The target is an archaeal GIY-YIG nuclease family protein.

Target sequence: MEKDEIIKEIENRVNSAKEKKYTIWTIGITDNLKRRKKEHDNPKHWKDWKADTEEIARNVEKHFLDKRMKGDTGGGDTPNYVYIF

Starting antibody Fv, numbered sequentially along each chain: VH: EVQLVESGGGLVQPGGSLRLSCAASGFTSNIDEGHWVRQAPGKGLEWVASIYINLGYTSYADSVKGRFTISADTSKNTAYLQMNSLRAEDTAVYYCAREELRIDGLTYYPTGMNYWGQGTLVTVSS VL: DIQMTQSPSSLSASVGDRVTITCRASQSIYDALAWYQQKPGKAPKLLIYSASTLQSGVPSRFSGSRSGTDFTLTISSLQPEDFATYYCQQINDIPLTFGQGTKVEIK

Predicted starting complex, target first:
């Protein structure tokens, strides 16, 4: 997926929640969705997208960190998946 | 015990360049957001630029985009502000600041700019 | 961009007075607001973050509150060391905009 597509999907997900507020969501990027989801204890509201490139994944992460989503301390070597929870 | 020390300010002609440094000591984590905030003489605070120290993501005020570049060298625990094409309206005391992010498990949370340097004066005058 | 309208621009008060300073955001910023104190010739000092959370080492006479897009800094009993300029800052969106400041002066 391209950058603007993923951004729109995340915005739609945040705006569909009862509290329409970025600061309650965590964003991250990873090269391994299964490992990373497990490391976070399999969150119920997990949603993920595959970016076409690592650069796209990083640009999406930056966009929502600028919106003051909570961040994540890990990312793997060549992360091209974006997730929120 | 945490300290931030700015350097590199001075007098420069319009169109000139300066590089500011912000040396940090006493921090135990690279999960911080670095900031530059300026204050023109007798005026209020203006945010200039930010960097997520660990991630390298940068952001700029519209007034400085394309002219200023924020960077960090984690091996030296130092942040920088490269200022090009300087204008008279860039005259200010430049503060570096750090936002120490709150960590809970694998997740980090924004707070506010809880550490500040003493400031370094930049004067742009012909 | 989110504008922060701070009021008053200045005020005069006596030691012991209760002082309130307000900041209004041009759009919702939830609780993403910080308050700073700055004395002449010194760097700003963080007082409050997340609208109401007191920074470590800040005296309990300082408090923050929120009502919608209106935020208030309160000093319950003004002390001699509290004569300074106070700034709010929203941290909800880039650019991280400051209010214009409120100067608290001795009456």
């Amino acid at each position: 997926m391209e950058k603007d597509e993923i951004i729109k999907e995340i915005e739609n997900r945040v705006n569909s929640a009862k509290e329409k507020k970025y600061t309650i969501w965590t964003i991250g990027i990873t090269d391994n969705l299964k490992r990373r989801k497990k490391e976070h204890d399999n969150p119920k509201h997990w949603k993920d997208w595959k970016a076409d490139t690592e650069e796209i994944a990083r640009n999406v992460e930056k966009h929502f960190l600028d919106k003051r989503m909570k961040g994540d301390t890990g990312g793997g070597d060549t992360p091209n998946y974006v997730y929120i929870f | 015990e945490v300290q931030l020390v700015e350097s590199g300010g001075g007098l420069v002609q319009p169109g000139g360049s300066l590089r500011l440094s912000c040396a940090a000591s006493g921090f135990t984590s690279n999960i911080d957001e670095g900031h530059w905030v300026r204050q023109a003489p007798g005026k209020g605070l203006e945010w200039v630029a930010s960097i997520y120290i660990n991630l390298g993501y940068t952001s700029y005020a519209d007034s400085v985009k394309g002219r200023f570049t924020i960077s960090a060298d984690t091996s030296k625990n130092t942040a920088y502000l490269q200022m090009n094409s300087l204008r008279a309206e860039d005259t200010a005391v430049y503060y570096c600041a750090r936002e120490e992010l709150r960590i809970d498990g694998l997740t980090y949370y924004p707070t506010g700019m809880n550490y500040w340097g003493q400031g370094t004066l930049v004067t742009v005058s012909s | 961009d989110i504008q922060m309208t701070q009021s008053p621009s200045s005020l005069s008060a006596s030691v012991g007075d209760r002082v309130t300073i307000t900041c209004r955001a041009s759009q919702s910023i939830y609780d993403a607001l910080a308050w700073y104190q700055q004395k002449p010739g010194k760097a700003p000092k963080l007082l409050i973050y997340s609208a109401s959370t007191l920074q470590s080492g800040v005296p309990s006479r300082f408090s923050g509150s929120r009502s919608g897009t209106d935020f208030t800094l309160t000093i319950s009993s003004l002390q001699p060391e509290d004569f300074a300029t106070y700034y709010c800052q929203q941290i909800n969106d880039i650019p991280l905009t400051f209010g214009q400041g409120t100067k608290v002066e001795i009456k």

Every structure and effect on binding described here is computed, not measured.

## Mutant 1

Does the antibody with VH Y57->T + VH Y108->I + VH Y109->F + VL N92->S bind less or more avidly than the start?

Less avidly, by prediction, so the start remains the working design. VH Y57 lay against target R58, E61, K62 and L65, whereas threonine only grazes K62. Nearby hydrogen bonds vanish too, while the new VH I108 and F109 preserve their contacts, suggesting that the cost arises around VH 57.

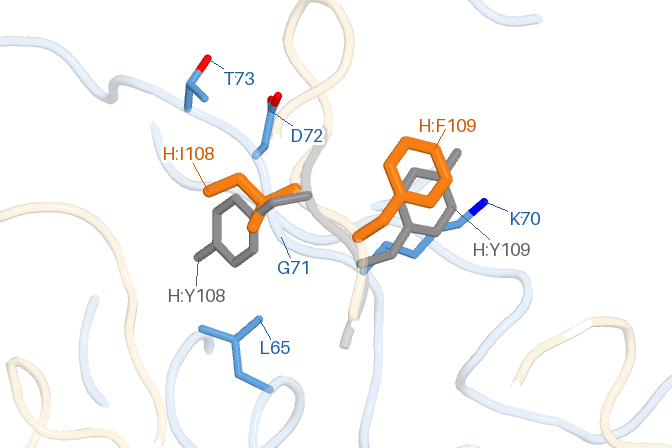
VH Y108->I + VH Y109->F beside target K70 to T73, with old side chains gray, new ones orange and target residues blue. Each close-up shows one of several predicted models, with close polar atoms joined by dashes; the text counts only contacts that most of the models share.

## Mutant 2

What impact does VH E33->Q + VH T58->D + VH Y108->L + VH Y109->N have on binding strength?

Predicted strength is about the same, and the working design stays. VH 33 trades its salt bridge to target R68 for a hydrogen bond, while VH N109 gains a hydrogen bond to target K70. VH L108 keeps the backbone bond to target G71, which needs no aromatic ring.

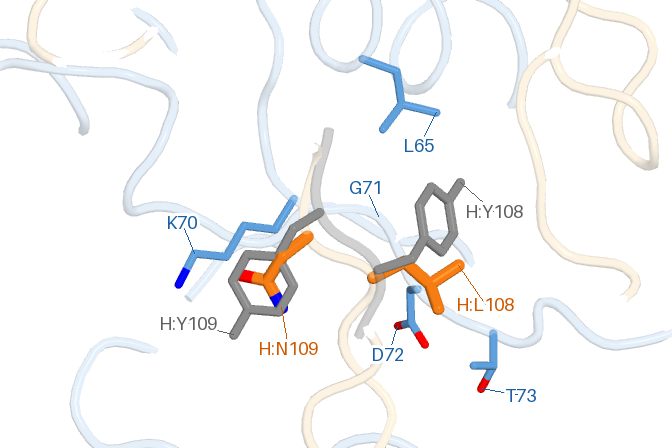
VH Y108->L + VH Y109->N beside target K70 to T73.

## Mutant 3

How would binding shift with VH Y57->Q + VH Y108->F + VL Y30->R?

It would likely weaken greatly. The tyrosines met separate target patches, around K62, G71 and K21 respectively. The mutant cannot be placed reliably on the target, so contacts cannot explain the loss.

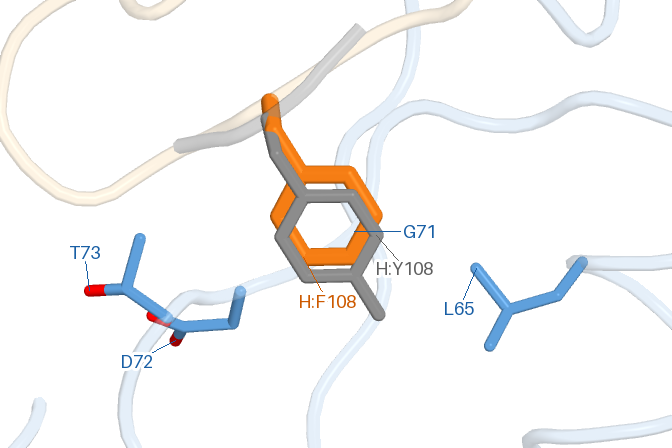
VH Y108->F beside target L65 and G71 to T73.

## Mutant 4

Is binding less or more avid with VH Y52->K + VH Y57->F + VH L106->F + VH P110->V?

Far less avid, as modelled. Originally, VH Y52 and Y57 covered target L65, VH L106 met target E39 and H40, and VH P110 touched target R68. No dependable binding arrangement emerges, leaving the cause open.

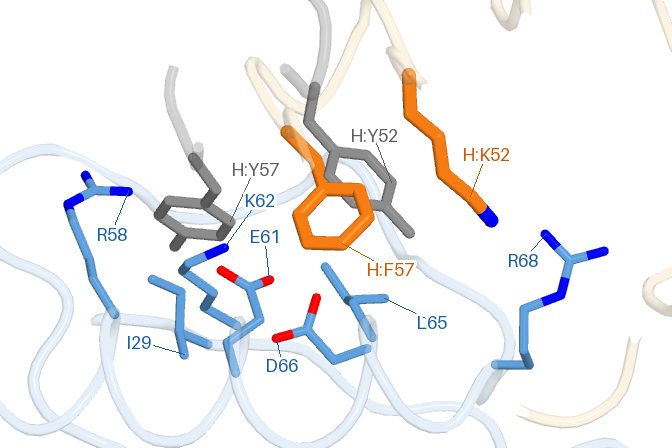
VH Y57->F + VH Y52->K near target E61, K62, L65 and R68.

## Mutant 5

What does VH E33->F + VH T107->I + VH Y108->I do to binding strength?

Predicted strength increases, and this becomes the working design. Where threonine met only target K70, VH I107 also reaches T26 and F85 on the target's strands. VH I108 preserves the tyrosine's contacts. The added nonpolar packing may outweigh the loss of the salt bridge from VH E33 to target R68.

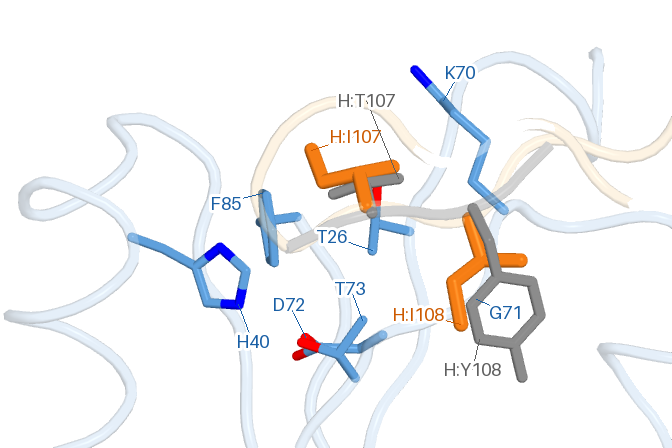
VH Y108->I + VH T107->I near target T26, K70, G71 and F85.

## Mutant 6

How would binding respond to VH Y52->F + VH Y57->T + VH R102->K + VL N92->S?

It would probably strengthen, and these changes join the working design. The antibody settles differently: VH F52 extends from target L65 to K62 and D66, VH T57 hydrogen-bonds to target D66, and VL S92 rests on target T23. VH 102 still makes no lasting contact. Mutant 1 included the same threonine and serine, so their value may depend on their neighbours.

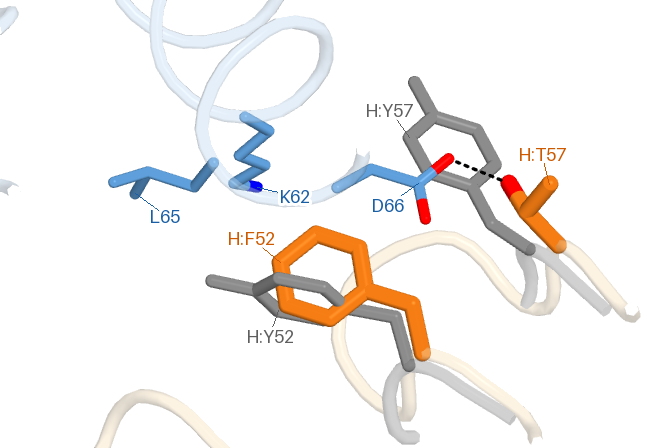
VH Y57->T + VH Y52->F near target K62, L65 and D66, with the old binder overlaid on the new pose.

## Mutant 7

Does VH L55->V + VH I108->V + VH Y109->F make binding less or more avid?

Far less avid, by prediction. The shorter VH V108 loses target D72, while VH V55 and F109 still meet target K62 and K70 respectively. These modest differences do not readily explain so large a drop.

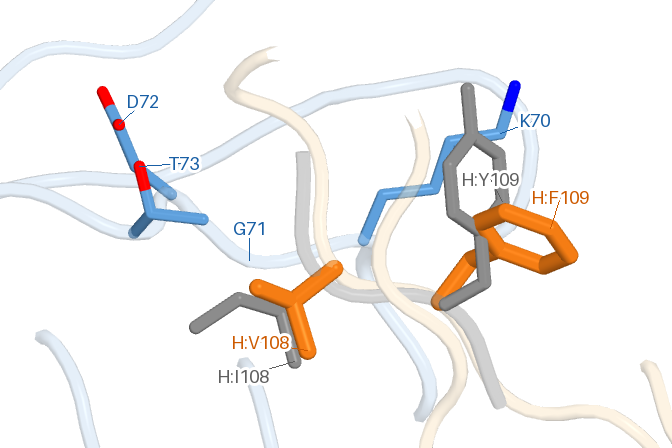
VH I108->V + VH Y109->F beside target K70 to T73.

## Mutant 8

How does VH F33->L + VH F52->W + VH L55->I affect binding strength?

Computed strength falls sharply. VH L33 no longer lies against target D66. The bulkier VH W52 hydrogen-bonds to that aspartate but stops packing against it and target K62, suggesting that the paired phenylalanines fit this helix better.

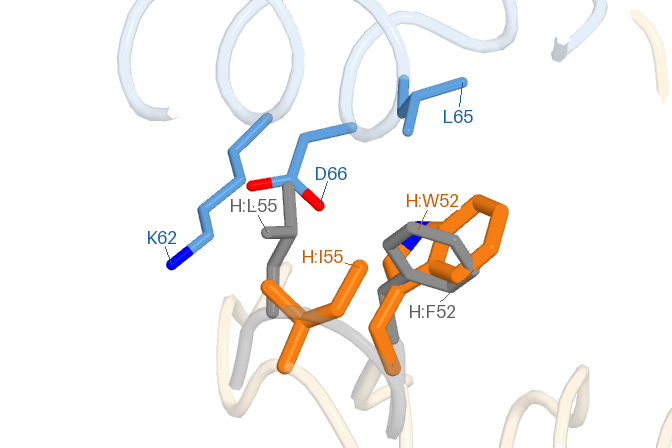
VH F52->W + VH L55->I near target K62, L65 and D66, with the old binder overlaid on the new pose.

## Mutant 9

What would happen to binding with VH E99->D + VH P110->K + VL S92->W?

It would likely weaken greatly. The replaced residues met target R68, K70 and T23 respectively, and the new contacts cannot be modelled with confidence. A shorter acid, a lysine facing a lysine and a bulky ring replacing serine are all plausible liabilities.

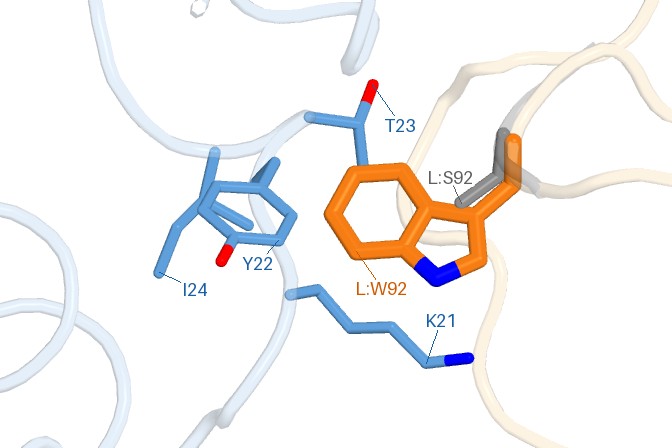
VL S92->W near target K21 to I24, with the mutant overlaid on the earlier pose.

## Mutant 10

Would VH I103->F + VH I107->V + VL L96->V give less or more avid binding?

Far less avid binding is expected. VH F103 still meets target T73 and VH V107 keeps target K70, but VL V96 loses target R68. Backbone hydrogen bonds from VH L106 to target T73 and VL I91 to target R68 also disappear, perhaps reflecting poorly seated loops.

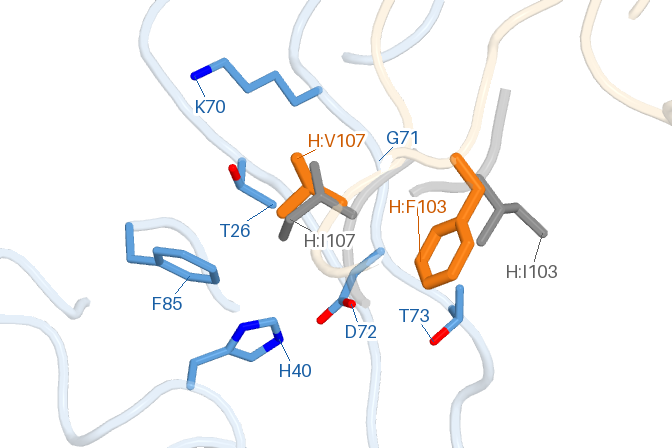
VH I107->V + VH I103->F near target T26, K70 and T73.

## Mutant 11

What is the impact of VH I31->G + VH L55->I on binding strength?

Predicted strength decreases. Glycine removes a faint contact with target L65 and may loosen its loop, while VH I55 stays against target K62. Farther away, VL S28 loses its hydrogen bond to target E19.

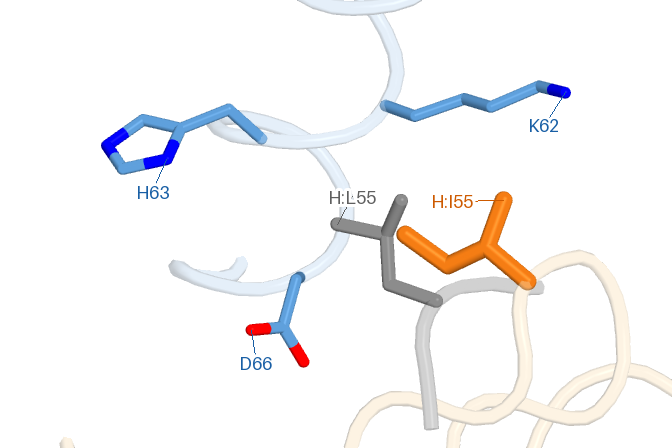
VH L55->I beside target K62, H63 and D66.

## Mutant 12

How would binding shift if the antibody took on VH F52->L + VH I108->Y?

It would likely weaken. VH L52 holds target L65 but gives up target K62 and D66. Although VH Y108 adds contact with target L65, that apparently cannot replace the ring's broad coverage of the helix.

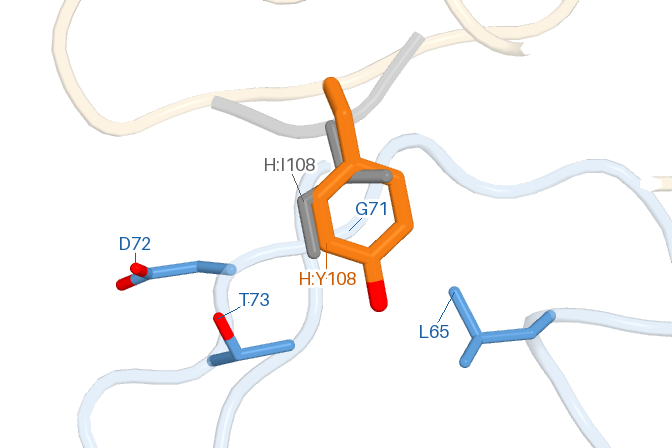
VH I108->Y beside target L65 and G71 to T73.

## Mutant 13

Does the antibody bind less or more avidly with VH F33->E + VL I91->W?

Far less avidly, as computed. VH E33 restores the salt bridge to target R68, and VL W91 leans on that arginine. However, VH F33 and F52 no longer cover target D66, and an acid near that aspartate may be unfavorable in this arrangement.

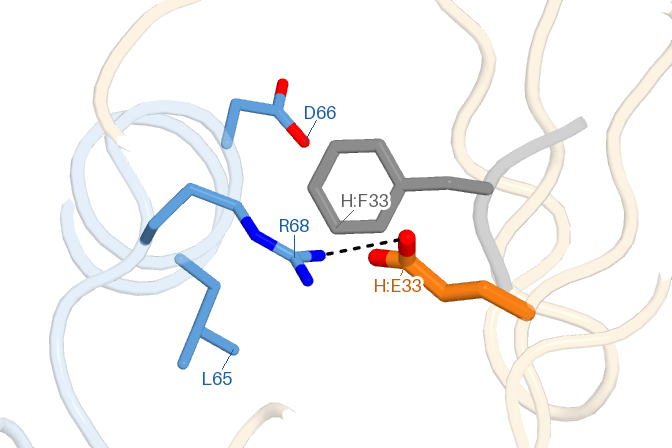
VH F33->E beside target L65, D66 and R68.

## Mutant 14

What does VH L55->Y + VH I108->T + VL S28->R + VL I91->Y do to binding strength?

Modelled strength decreases, despite a salt bridge from VL R28 to target E19. The new tyrosines preserve existing contacts, but VH T108 loses target D72, and VH F52 and T57 loosen their hold on target D66. The new polar bonds may not repay these losses.

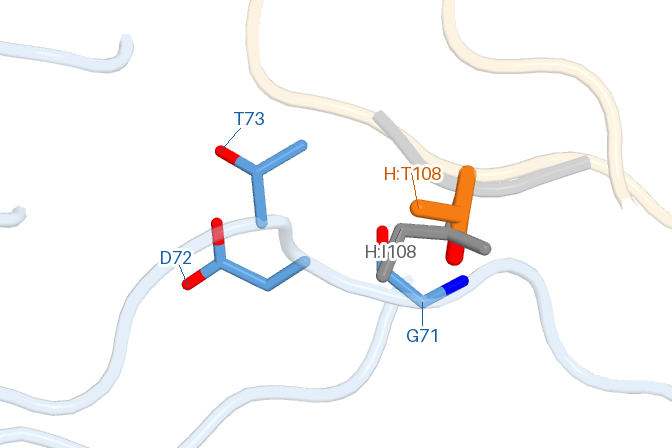
VH I108->T beside target G71, D72 and T73.

## Mutant 15

How would binding respond to VH L55->Q + VH E99->Q?

It would probably weaken greatly. VH Q55 still touches target K62, but neutral VH Q99 offers target R68 only a hydrogen bond. The lost salt bridge is a plausible cause, though VH T57 also loses its bond to target D66.

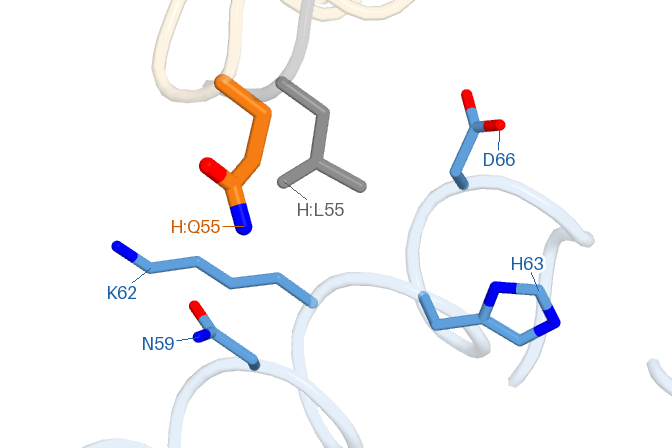
VH L55->Q beside target K62, H63 and D66.

## Mutant 16

Is binding less or more avid with VL A32->L + VL D93->N?

Far less avid, by prediction. Uncharged VL N93 forfeits the salt bridge to target K21. VL L32 still meets target T23, but its bulk may displace the antibody, since VH contacts with target D66 and T73 also disappear.

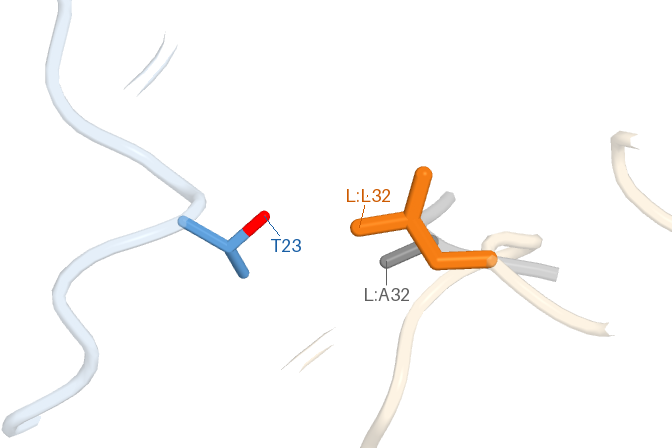
VL A32->L beside target T23.

## Mutant 17

What impact does VH L101->F + VL D93->E have on binding strength?

Predicted strength increases, and both changes are kept. VH F101 brushes target R68 and M69, where leucine made no lasting contact, and the longer VL E93 retains the salt bridge to target K21. VH I107 also regains target T26, suggesting a closer fit, though neither change can be credited alone.

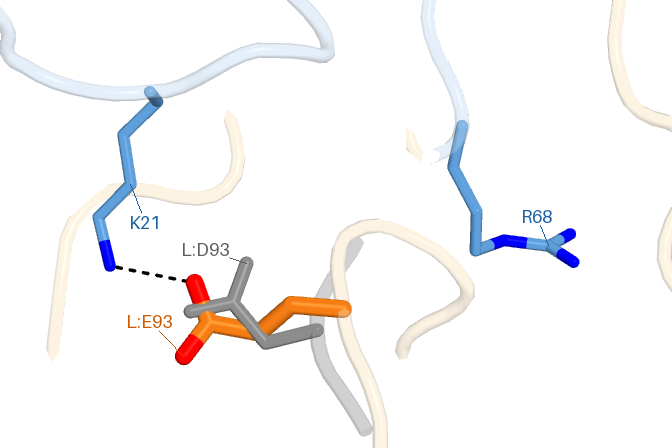
VL D93->E near target K21 and R68.

## The resulting design

Which design fares best overall?

Mutant 17, which also carries the changes of mutants 5 and 6, is predicted to bind far better than the start.

Its sequence: VH: EVQLVESGGGLVQPGGSLRLSCAASGFTSNIDFGHWVRQAPGKGLEWVASIFINLGTTSYADSVKGRFTISADTSKNTAYLQMNSLRAEDTAVYYCAREEFKIDGLIIYPTGMNYWGQGTLVTVSS VL: DIQMTQSPSSLSASVGDRVTITCRASQSIYDALAWYQQKPGKAPKLLIYSASTLQSGVPSRFSGSRSGTDFTLTISSLQPEDFATYYCQQISEIPLTFGQGTKVEIK

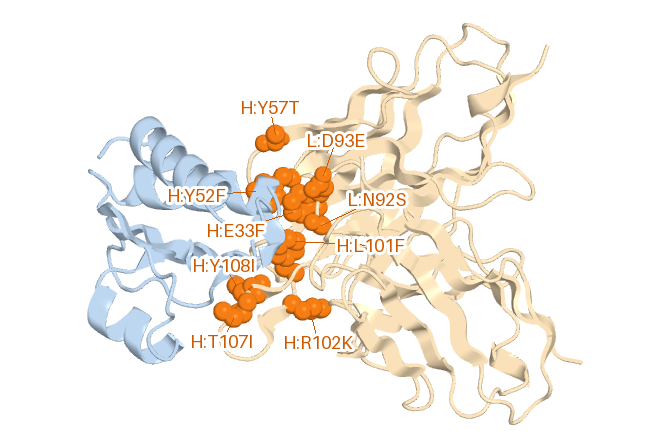
The final complex, with the target pale blue, the antibody pale orange and side chains that differ from the start as orange spheres.

What does this target want from a binder?

Along the target's strands, the predictions favor isoleucines at VH 107 and 108, with backbone hydrogen bonds from VH 108 to target G71 and VH L106 to target T73. On the target helix bearing K62, L65 and D66, they favor phenylalanines at VH 33 and 52, supported by nonpolar VH I31 and L55 and hydrogen-bonding VH T57. They also favor acids at VH 99 and VL 93, facing target R68 and K21, and small side chains at VL 32 and 92, beside target T23.

They disfavor mutants that neutralize those acids, enlarge those small residues, put a ring at VL 91 or trim nonpolar contacts to valine. Because the changes always came in groups, each preference is an inference.